Substitutions in a minibinder against a bacterial exonuclease domain-containing protein

The target, a bacterial exonuclease domain-containing protein, has this sequence: MNYLNDYFCIVYAVVDIEATGGNHIKGKIIEIAIYIFDGEKIVNEYSTLVNPEVKIDWYVAKLTGITNKMVAGAPIFSEVAKQIYDLVKGKIFVAHDVDFDYMFLKTELKKAGFDLNEPKVCTIKLSGKVFPEATSYSLGKLSEELGIHIPKEDRHRAGGDALATTKLLGLLLSSEN

The starting design is a 63-residue minibinder: QNINFSDFNLDSKEGVRKGILEVWRLLEEGGEVSSDLKRFFRRLQYYADKYGVDLDEVEKKLQ

Computed backbone of the complex, before any changes:
């Protein structure tokens, strides 16, 4: 806990996404999870499947556990864009390898008429500063080394990855004191 | 799933193809898909798109 966080009311939006591809220009979000973290505890959470309005390839479905049937009943991104924008606006955007999630979300929000322009924190980079002797900065390896546990039912989905990233951020912020 | 992602040269078509084949091999094992495997595959998809590698044309052994 640091004084500057309390004084400036610093709040983090910790985000993870699943997408149809790795290119934020061509790819589409199919799941997003957001934890609102005040530096000590999670104070809000949001998650949704998103109908990408394109076919999800078999290998994406296998790797993410998200099928065409699952997203067929989900909102399209424009239907949830304002809610997502309002959650992340005015907060520090956090993700593990942050440029991936940030650029995907920025691109989808822009198509829906919202301009995401928030400061970013990458938990890979911050982990490199706080734990310079770690053997790996992958989310899975850091979670193992730091004792971060994610419920089994969440491990294939954005919610589980975002929760792990939030727990990691909490440890990183504590270690800076 | 003990993939060392630095072992793959993602700046070439052949490196990307080798990475995809390794992902196909791991998926054939039927184990739990880790967040690290998903992040590696996102990078493969990005570079596959960049270099014109069609993932459906890379041999698939997912059965």
């Amino acid at each position: 806990m640091n004084y500057l966080n309390d004084y400036f009311c610093i709040v983090y939006a910790v985000v993870d996404i699943e997408a149809t591809g790795g290119n934020h220009i061509k790819g589409k979000i199919i799941e997003i999870a957001i934890y609102i973290f005040d530096g000590e505890k999670i104070v809000n959470e949001y998650s949704t499947l998103v109908n990408p309005e394109v076919k999800i390839d078999w290998y994406v479905a296998k790797l993410t556990g998200i099928t065409n049937k699952m997203v067929a009943g989900a909102p399209i991104f424009s239907e949830v864009a304002k809610q997502i924008y309002d959650l992340v606006k005015g907060k520090i955007f956090v993700a593990h390898d942050v440029d991936f999630d940030y650029m995907f979300l920025k691109t989808e929000l822009k198509k829906a008429g919202f301009d995401l322009n928030e400061p970013k924190v990458c938990t890979i980079k911050l982990s490199g500063k706080v734990f310079p002797e770690a053997t790996s900065y992958s989310l899975g390896k850091l979670s193992e080394e730091l004792g971060i546990h994610i419920p089994k039912e969440d491990r294939h989905r954005a919610g589980g990855d975002a929760l792990a990233t939030t727990k990691l951020l909490g440890l990183l912020l504590s270690s800076e004191n | 799933q003990n993939i060392n992602f630095s072992d793959f040269n993602l700046d070439s078509k052949e490196g990307v193809r080798k990475g995809i084949l390794e992902v196909w091999r791991l998926l054939e094992e039927g184990g739990e898909v880790s967040s690290d495997l998903k992040r590696f595959f996102r990078r493969l998809q990005y570079y596959a798109d960049k270099y014109g590698v069609d993932l459906d044309e890379v041999e698939k052994k997912l059965q």

On the target, the site includes a largely hydrophobic helical patch formed by Trp58, Tyr59, Lys62 and Leu63. Nearby lie the acidic Asp16, Glu18 and Asp161, and loops carrying Thr20 to Asn23, His96, Ser138 and His156. The binder lays its second helix along the site, while its first and third helices meet the helical patch.

All structures and binding effects described here are computed, and none has been measured. Each variant is made from, and compared with, the best design so far, called the template.

1. The binder's Phe41, in the second helix, packs against the target's Tyr59 and Leu63. Is binding gained or reduced with F41L? It is sharply reduced in the prediction, and the template stays. Leucine reaches the same two residues, though the binder's Asp49 loses its salt bridge to the target's Lys26. The smaller side chain probably fills this space less completely than a flat aromatic ring.

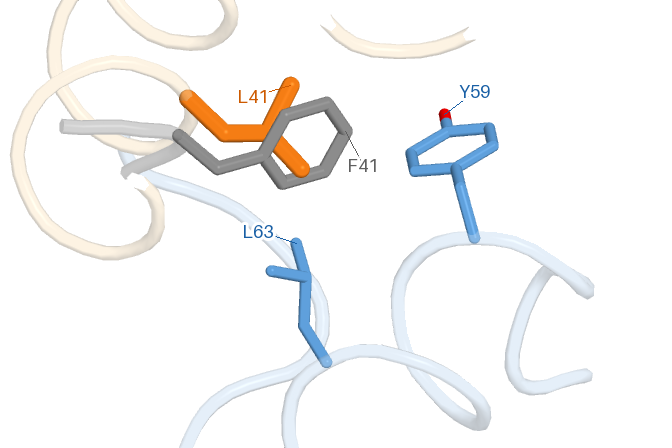
F41L beside the target's Tyr59 and Leu63, with the old side chain in gray, the new one in orange and target residues in blue. These views use one predicted model apiece and draw its polar contacts as dashes; some don't hold up in repeat predictions, and the text doesn't count them.

2. In the binder's first helix, Leu27 rests on the target's Lys62 and Leu63. Is L27Q tolerated without loss of affinity? No, predicted affinity falls. Glutamine keeps both contacts, but the binder's Leu37 comes away from the target's Leu63. A polar amide is likely a poor partner for the leucine and the hydrocarbon stem of the lysine.

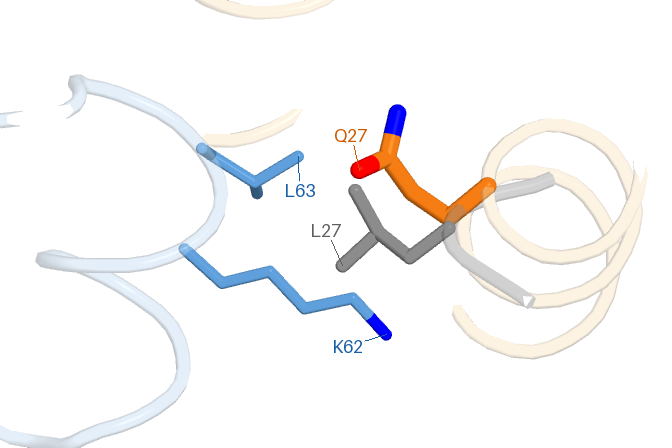
L27Q with the target's Lys62 and Leu63.

3. Trp24, also in the binder's first helix, lies against the target's Trp58 and Tyr59. Does W24F favour binding or disfavour it? The prediction favours it strongly, and this variant becomes the template. Phenylalanine keeps both partners, the binder's Leu27 now reaches them too, and its Lys38 meets the target's Thr64. The smaller ring may let the helix settle closer, apparently outweighing losses that include the salt bridge from the binder's Glu32 to the target's Arg155.

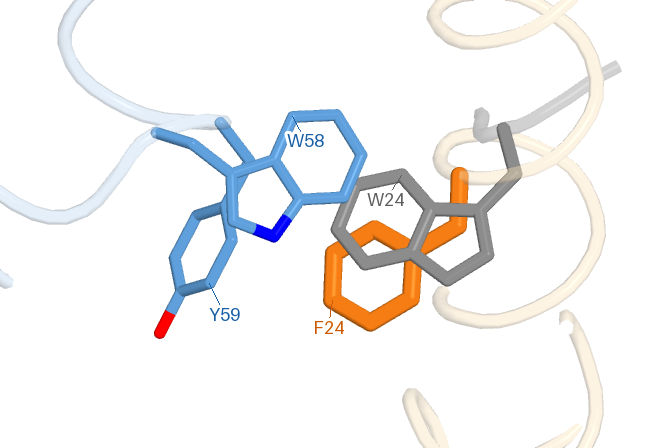
W24F with the target's Trp58 and Tyr59.

4. Leu55, in the binder's third helix, touches the target's Tyr59. How does the L55H variant bind compared with the template? It is predicted to bind more weakly. Histidine still meets that tyrosine, but the binder's Gln45 loses its hydrogen bond to the backbone of the target's Thr20. A small, polar ring may offer too little hydrophobic surface here.

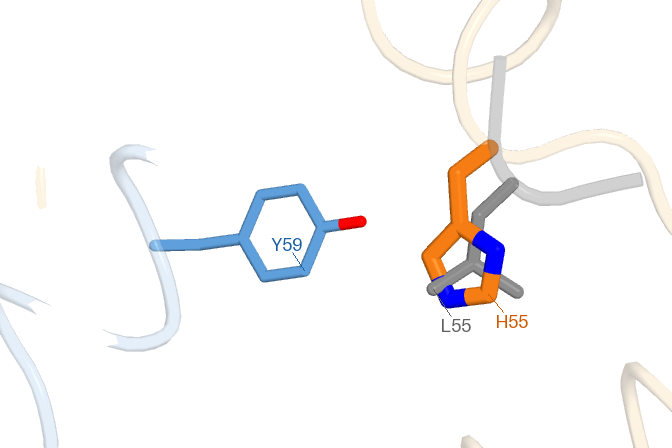
L55H with the target's Tyr59.

5. The binder's Ser35, in the second helix, hydrogen-bonds to the target's Asp161 and, through its own backbone, to His156, while Leu55 sits on the target's Tyr59. Is binding gained or reduced with S35V+L55Y? Predicted binding is gained, and both substitutions enter the template. Valine trades the hydrogen bonds for packing on the target's Leu139, and tyrosine keeps the contact with Tyr59. Either a new hydrophobic contact or a broader ring could help, but their effects cannot be separated.

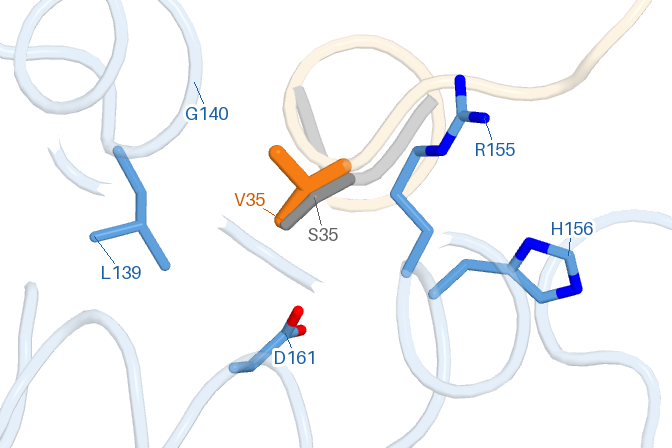
S35V with the target's Leu139, Gly140, Arg155, His156 and Asp161.

6. The binder's Phe24 packs on the target's Trp58 and Tyr59, and Glu28, a helical turn away, only grazes that tryptophan. Is F24M+E28Q tolerated without loss of affinity? Yes, computed affinity is about unchanged, and the template is kept. Methionine meets both aromatic residues, and glutamine stays as peripheral as glutamate. A flexible hydrophobic chain seems able to stand in for the ring.

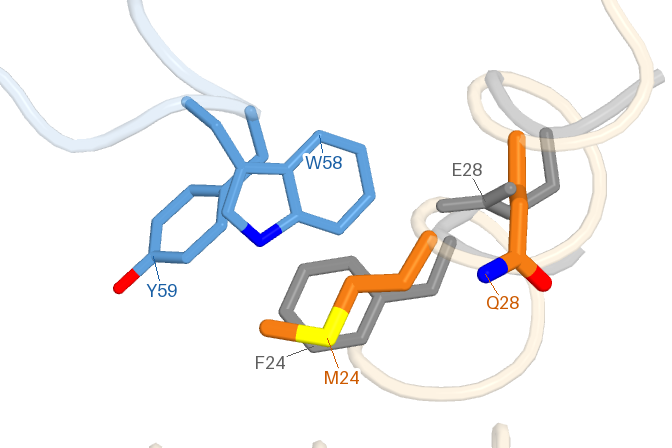
F24M+E28Q with the target's Trp58 and Tyr59.

7. Does F24M alone, replacing the binder ring that lies on the target's Trp58 and Tyr59, favour binding or disfavour it? Neither, according to the prediction, so phenylalanine stays. Methionine again covers both residues, although the binder's Tyr46 slips off the target's Asn23. Position 24 appears to need a well-fitting hydrophobic group, which need not be aromatic.

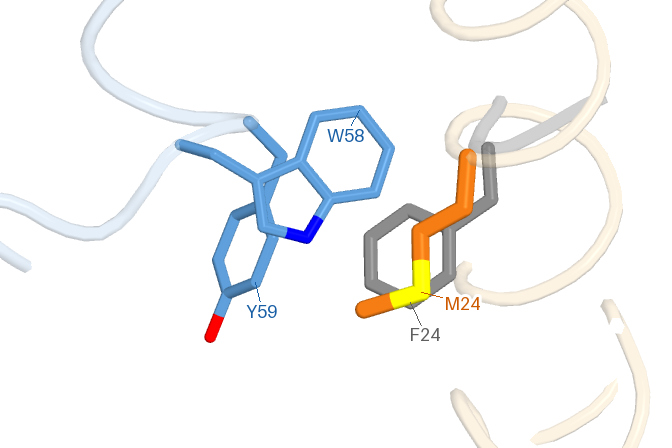
F24M with the target's Trp58 and Tyr59.

8. Lys13, in the binder's first helix, has no lasting contact with the target. How does the K13P variant bind compared with the template? It is expected to bind about equally well and is not carried forward. Proline makes no steady contact either. It often disrupts helices, but may be harmless this near the beginning of one and away from the interface.

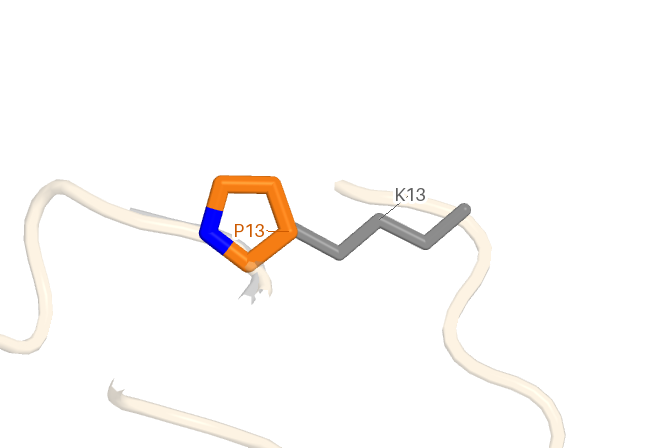
K13P, with no target residue close enough to be drawn.

9. The binder's Val16 sits in the first helix without a steady target partner, while Phe24 meets the target's Trp58 and Tyr59. Is binding gained or reduced with V16T+F24M? Neither; the prediction is about the same, and the template stands. Threonine stays out of the interface, and methionine keeps both contacts. Since F24M is neutral alone, the similarly shaped threonine seems to matter little.

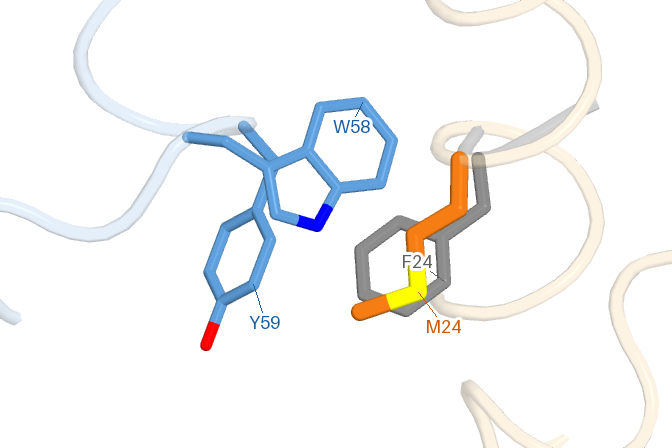
F24M with the target's Trp58 and Tyr59.

10. Early in the binder's second helix, Asp36 hydrogen-bonds to the target's Ser138 and to the backbone of Leu139, Gly140 and Lys141. Next to it, Leu37 packs on the target's Leu63. Is D36P+L37Q tolerated without loss of affinity? No, the predicted loss is large. Proline merely rests on Ser138, and glutamine hardly reaches Leu63. Aspartate suits the exposed backbone amides at the start of a target helix, which proline's side chain cannot bond to, though the lost leucine packing may share the blame.

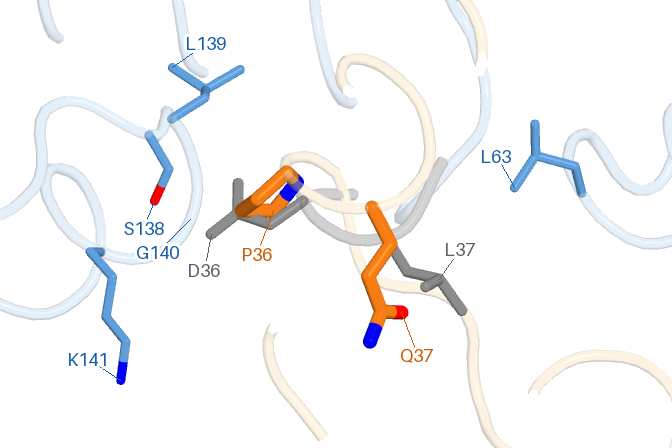
D36P+L37Q with the target's Leu63, Ser138, Leu139, Gly140 and Lys141.

11. The binder's Glu28 only brushes the target's Trp58. Does E28K favour binding or disfavour it? Neither, it seems from the prediction, and glutamate is retained. Lysine does pack against the tryptophan, but to no evident benefit. Together with the earlier glutamine, this suggests an edge position where charge matters little.

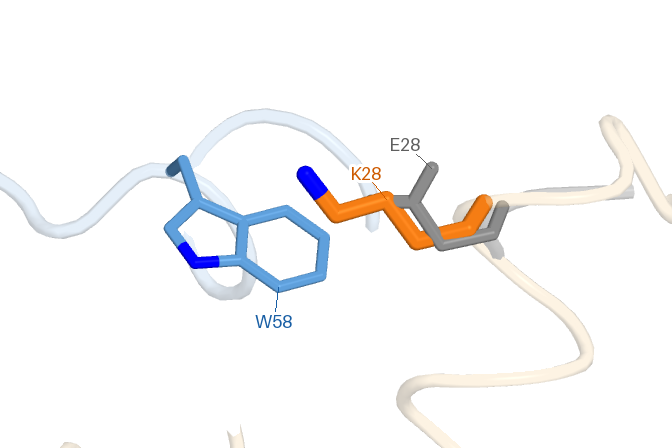
E28K with the target's Trp58.

12. Glu59, in the binder's third helix, both packs against the target's Trp58 and hydrogen-bonds to it. How does the E59L variant bind compared with the template? Far more weakly, the model predicts. Leucine scarcely touches the tryptophan, and the binder's Leu27 loses hold of the target's Trp58 and Tyr59. Salt bridges gained elsewhere do not make up for this. The glutamate probably secures the ring through its NH group, which a hydrocarbon cannot do.

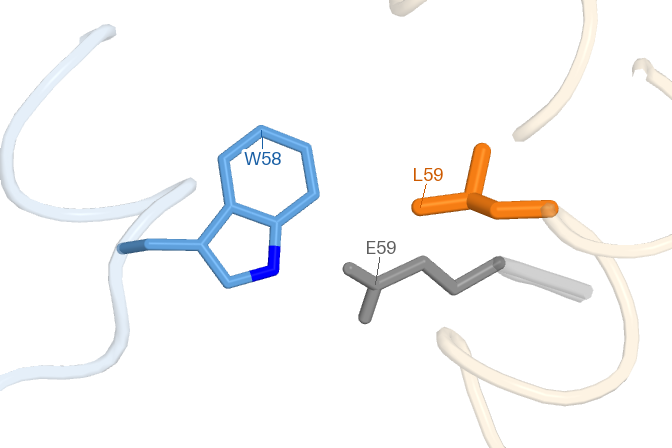
E59L with the target's Trp58.

13. In the binder's second helix, Arg42 packs on the target's Phe100, and Gln45 lies on the target's Gly21 while hydrogen-bonding to the backbone of Thr20. Is binding gained or reduced with R42Q+Q45F? It is greatly reduced in the prediction. Gln42 keeps Phe100 and bonds to the target's Glu18, while Phe45 meets the target's Gly21, Gly22 and Tyr59 but forfeits the backbone bond. The binder's Val35 and Tyr55 both lose their packing. The ring may crowd the loop, or the lost positive charge may matter near this acidic region.

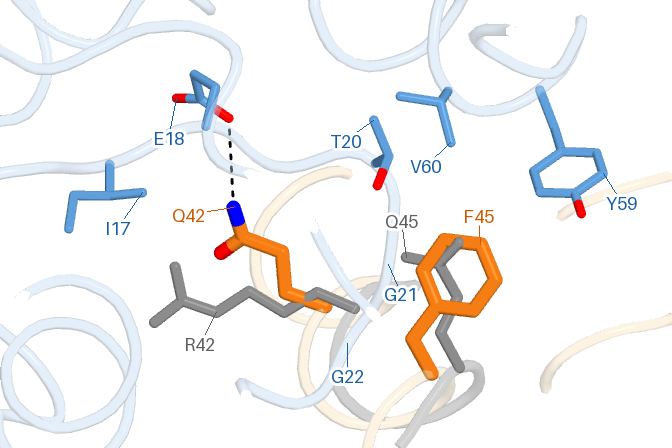
R42Q+Q45F with the target's Ile17, Glu18, Thr20, Gly21, Gly22, Tyr59 and Val60.

14. Glu32, in a binder loop, now has no steady target contact, and Val35 packs on the target's Leu139. Is E32D+V35F tolerated without loss of affinity? No, computed affinity drops. Aspartate also lacks a partner, while phenylalanine touches the target's His96 as well as Leu139. However, the binder's Asp36 loses its backbone bonds to the target's Leu139 and Gly140. The bulky ring plausibly displaces this neighbour, although it is not tested alone.

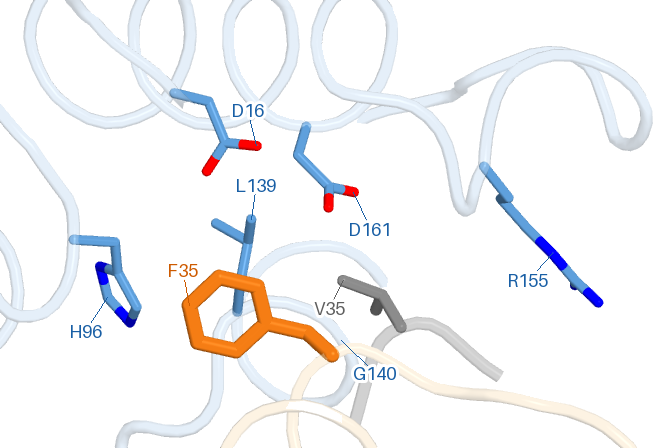
V35F with the target's Asp16, His96, Leu139, Gly140, Arg155 and Asp161.

15. The binder's Phe24 and Leu27 together cover the target's Trp58 and Tyr59, with the leucine extending to Lys62 and Leu63. Does F24Q+L27E favour binding or disfavour it? The prediction strongly disfavours it. Gln24 makes no lasting contact, Glu27 keeps only Lys62 and Leu63, and the binder's Glu59 loses its hydrogen bond to the target's Trp58. Two polar replacements probably leave the aromatic patch poorly covered.

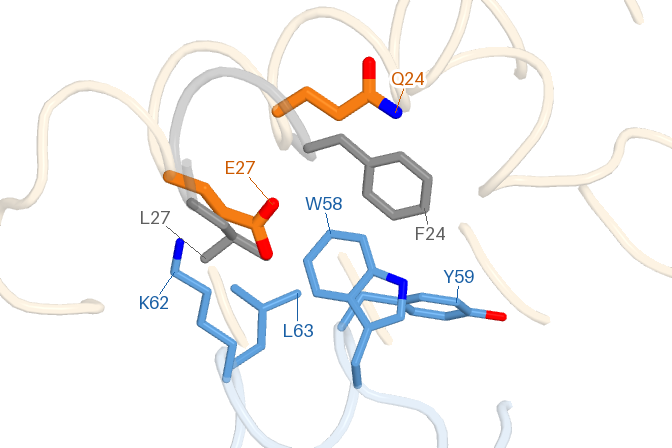
F24Q+L27E with the target's Trp58, Tyr59, Lys62 and Leu63.

16. The binder's Phe24 rests on the target's Trp58 and Tyr59, and Tyr46, in the second helix, on the target's Gly22 and Asn23. How does the F24I+Y46F variant bind compared with the template? Its modelled binding is weaker. Isoleucine keeps both partners, while Phe46 keeps only Gly22. The branched chain may fit less well than phenylalanine or methionine, or the missing hydroxyl may count; the contacts do not settle which.

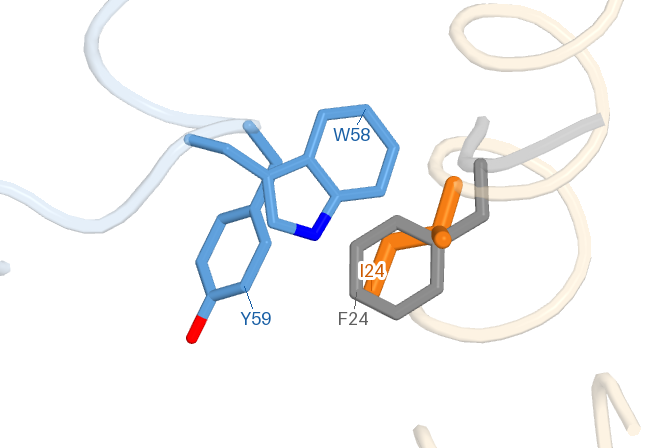
F24I with the target's Trp58 and Tyr59.

17. The binder's Phe24 packs on the target's Trp58 and Tyr59, and Gln45 holds the target's Thr20 backbone and touches Gly21. Is binding gained or reduced with F24K+Q45M? Predicted binding is much reduced. Lysine finds no steady partner, and methionine only skims the target's Gly22 and Tyr59. A charge is placed at a hydrophobic patch and a hydrogen bond is removed, and either could explain the loss.

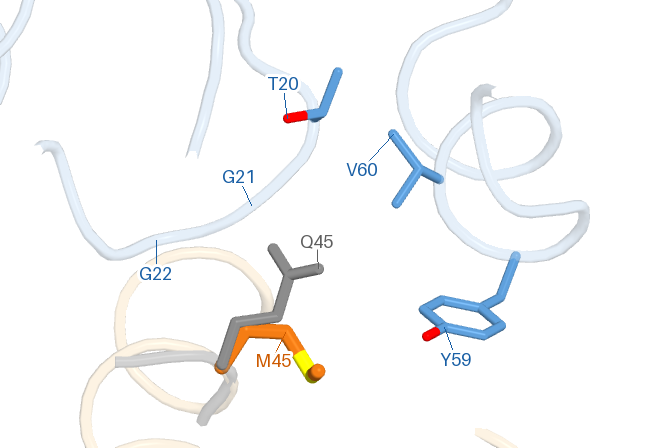
Q45M with the target's Thr20, Gly21, Gly22, Tyr59 and Val60.

18. Leu62, near the end of the binder's third helix, is in faint contact with the target's Trp58. Is L62F tolerated without loss of affinity? No, predicted affinity declines, and the template stays. Phenylalanine has no steady target contact. So small a change at the interface does not explain the result, though the ring might disturb the binder's own packing.

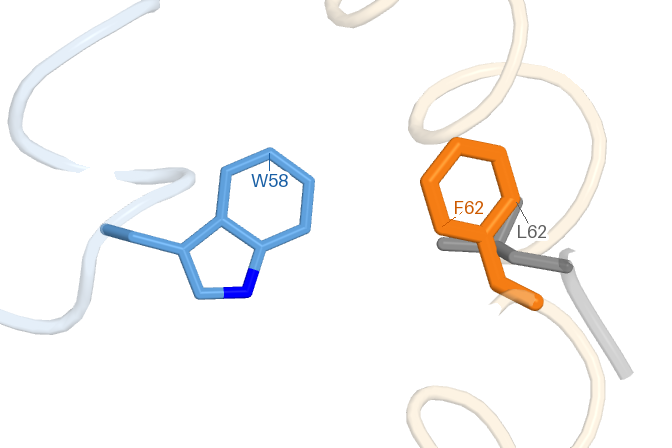
L62F with the target's Trp58.

The best design overall carries W24F+S35V+L55Y. It is predicted to bind far better than the starting design, with a confidently modelled interface, and has this sequence: QNINFSDFNLDSKEGVRKGILEVFRLLEEGGEVSVDLKRFFRRLQYYADKYGVDYDEVEKKLQ

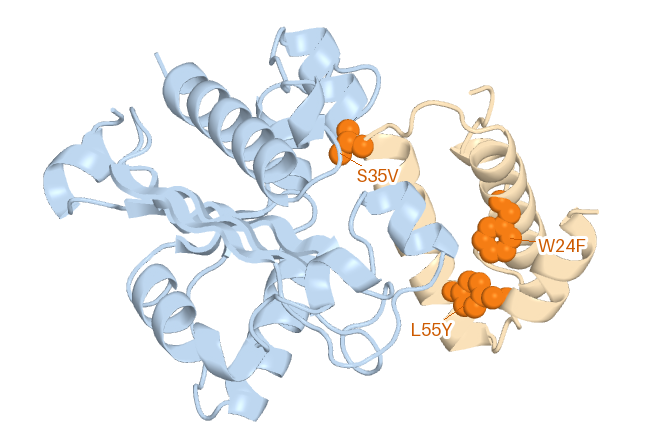
The final complex, with the target in pale blue, the binder in pale orange and the side chains that differ from the start as orange spheres.

What does this target want from a binder? The predictions favour close hydrophobic cover over the target's Trp58, Tyr59 and Leu63. On the binder, that means phenylalanine or methionine rather than tryptophan at 24, leucine at 27 and phenylalanine at 41. Valine at 35 and tyrosine at 55 are favoured as a pair, and leucine at 37 is worth keeping on the evidence of one double substitution.

They also favour well-placed polar groups. The clearest is the binder's Glu59, bonded to the target's Trp58. Paired substitutions point as well to the binder's Asp36 at the target's Ser138 to Lys141, and to its Gln45 and Arg42 at the target's Thr20 and Phe100. The binder's Lys38 and Arg39 form salt bridges with the acidic cluster in the final model, but are never varied.

Binder positions 13, 16 and 28 appear tolerant of the changes tried. The predictions argue against polar or charged residues at 24 and 27, histidine at 55, phenylalanine at 62 and probably at 35, and trading the hydrogen bonds at 36, 45 or 59 for nonpolar side chains.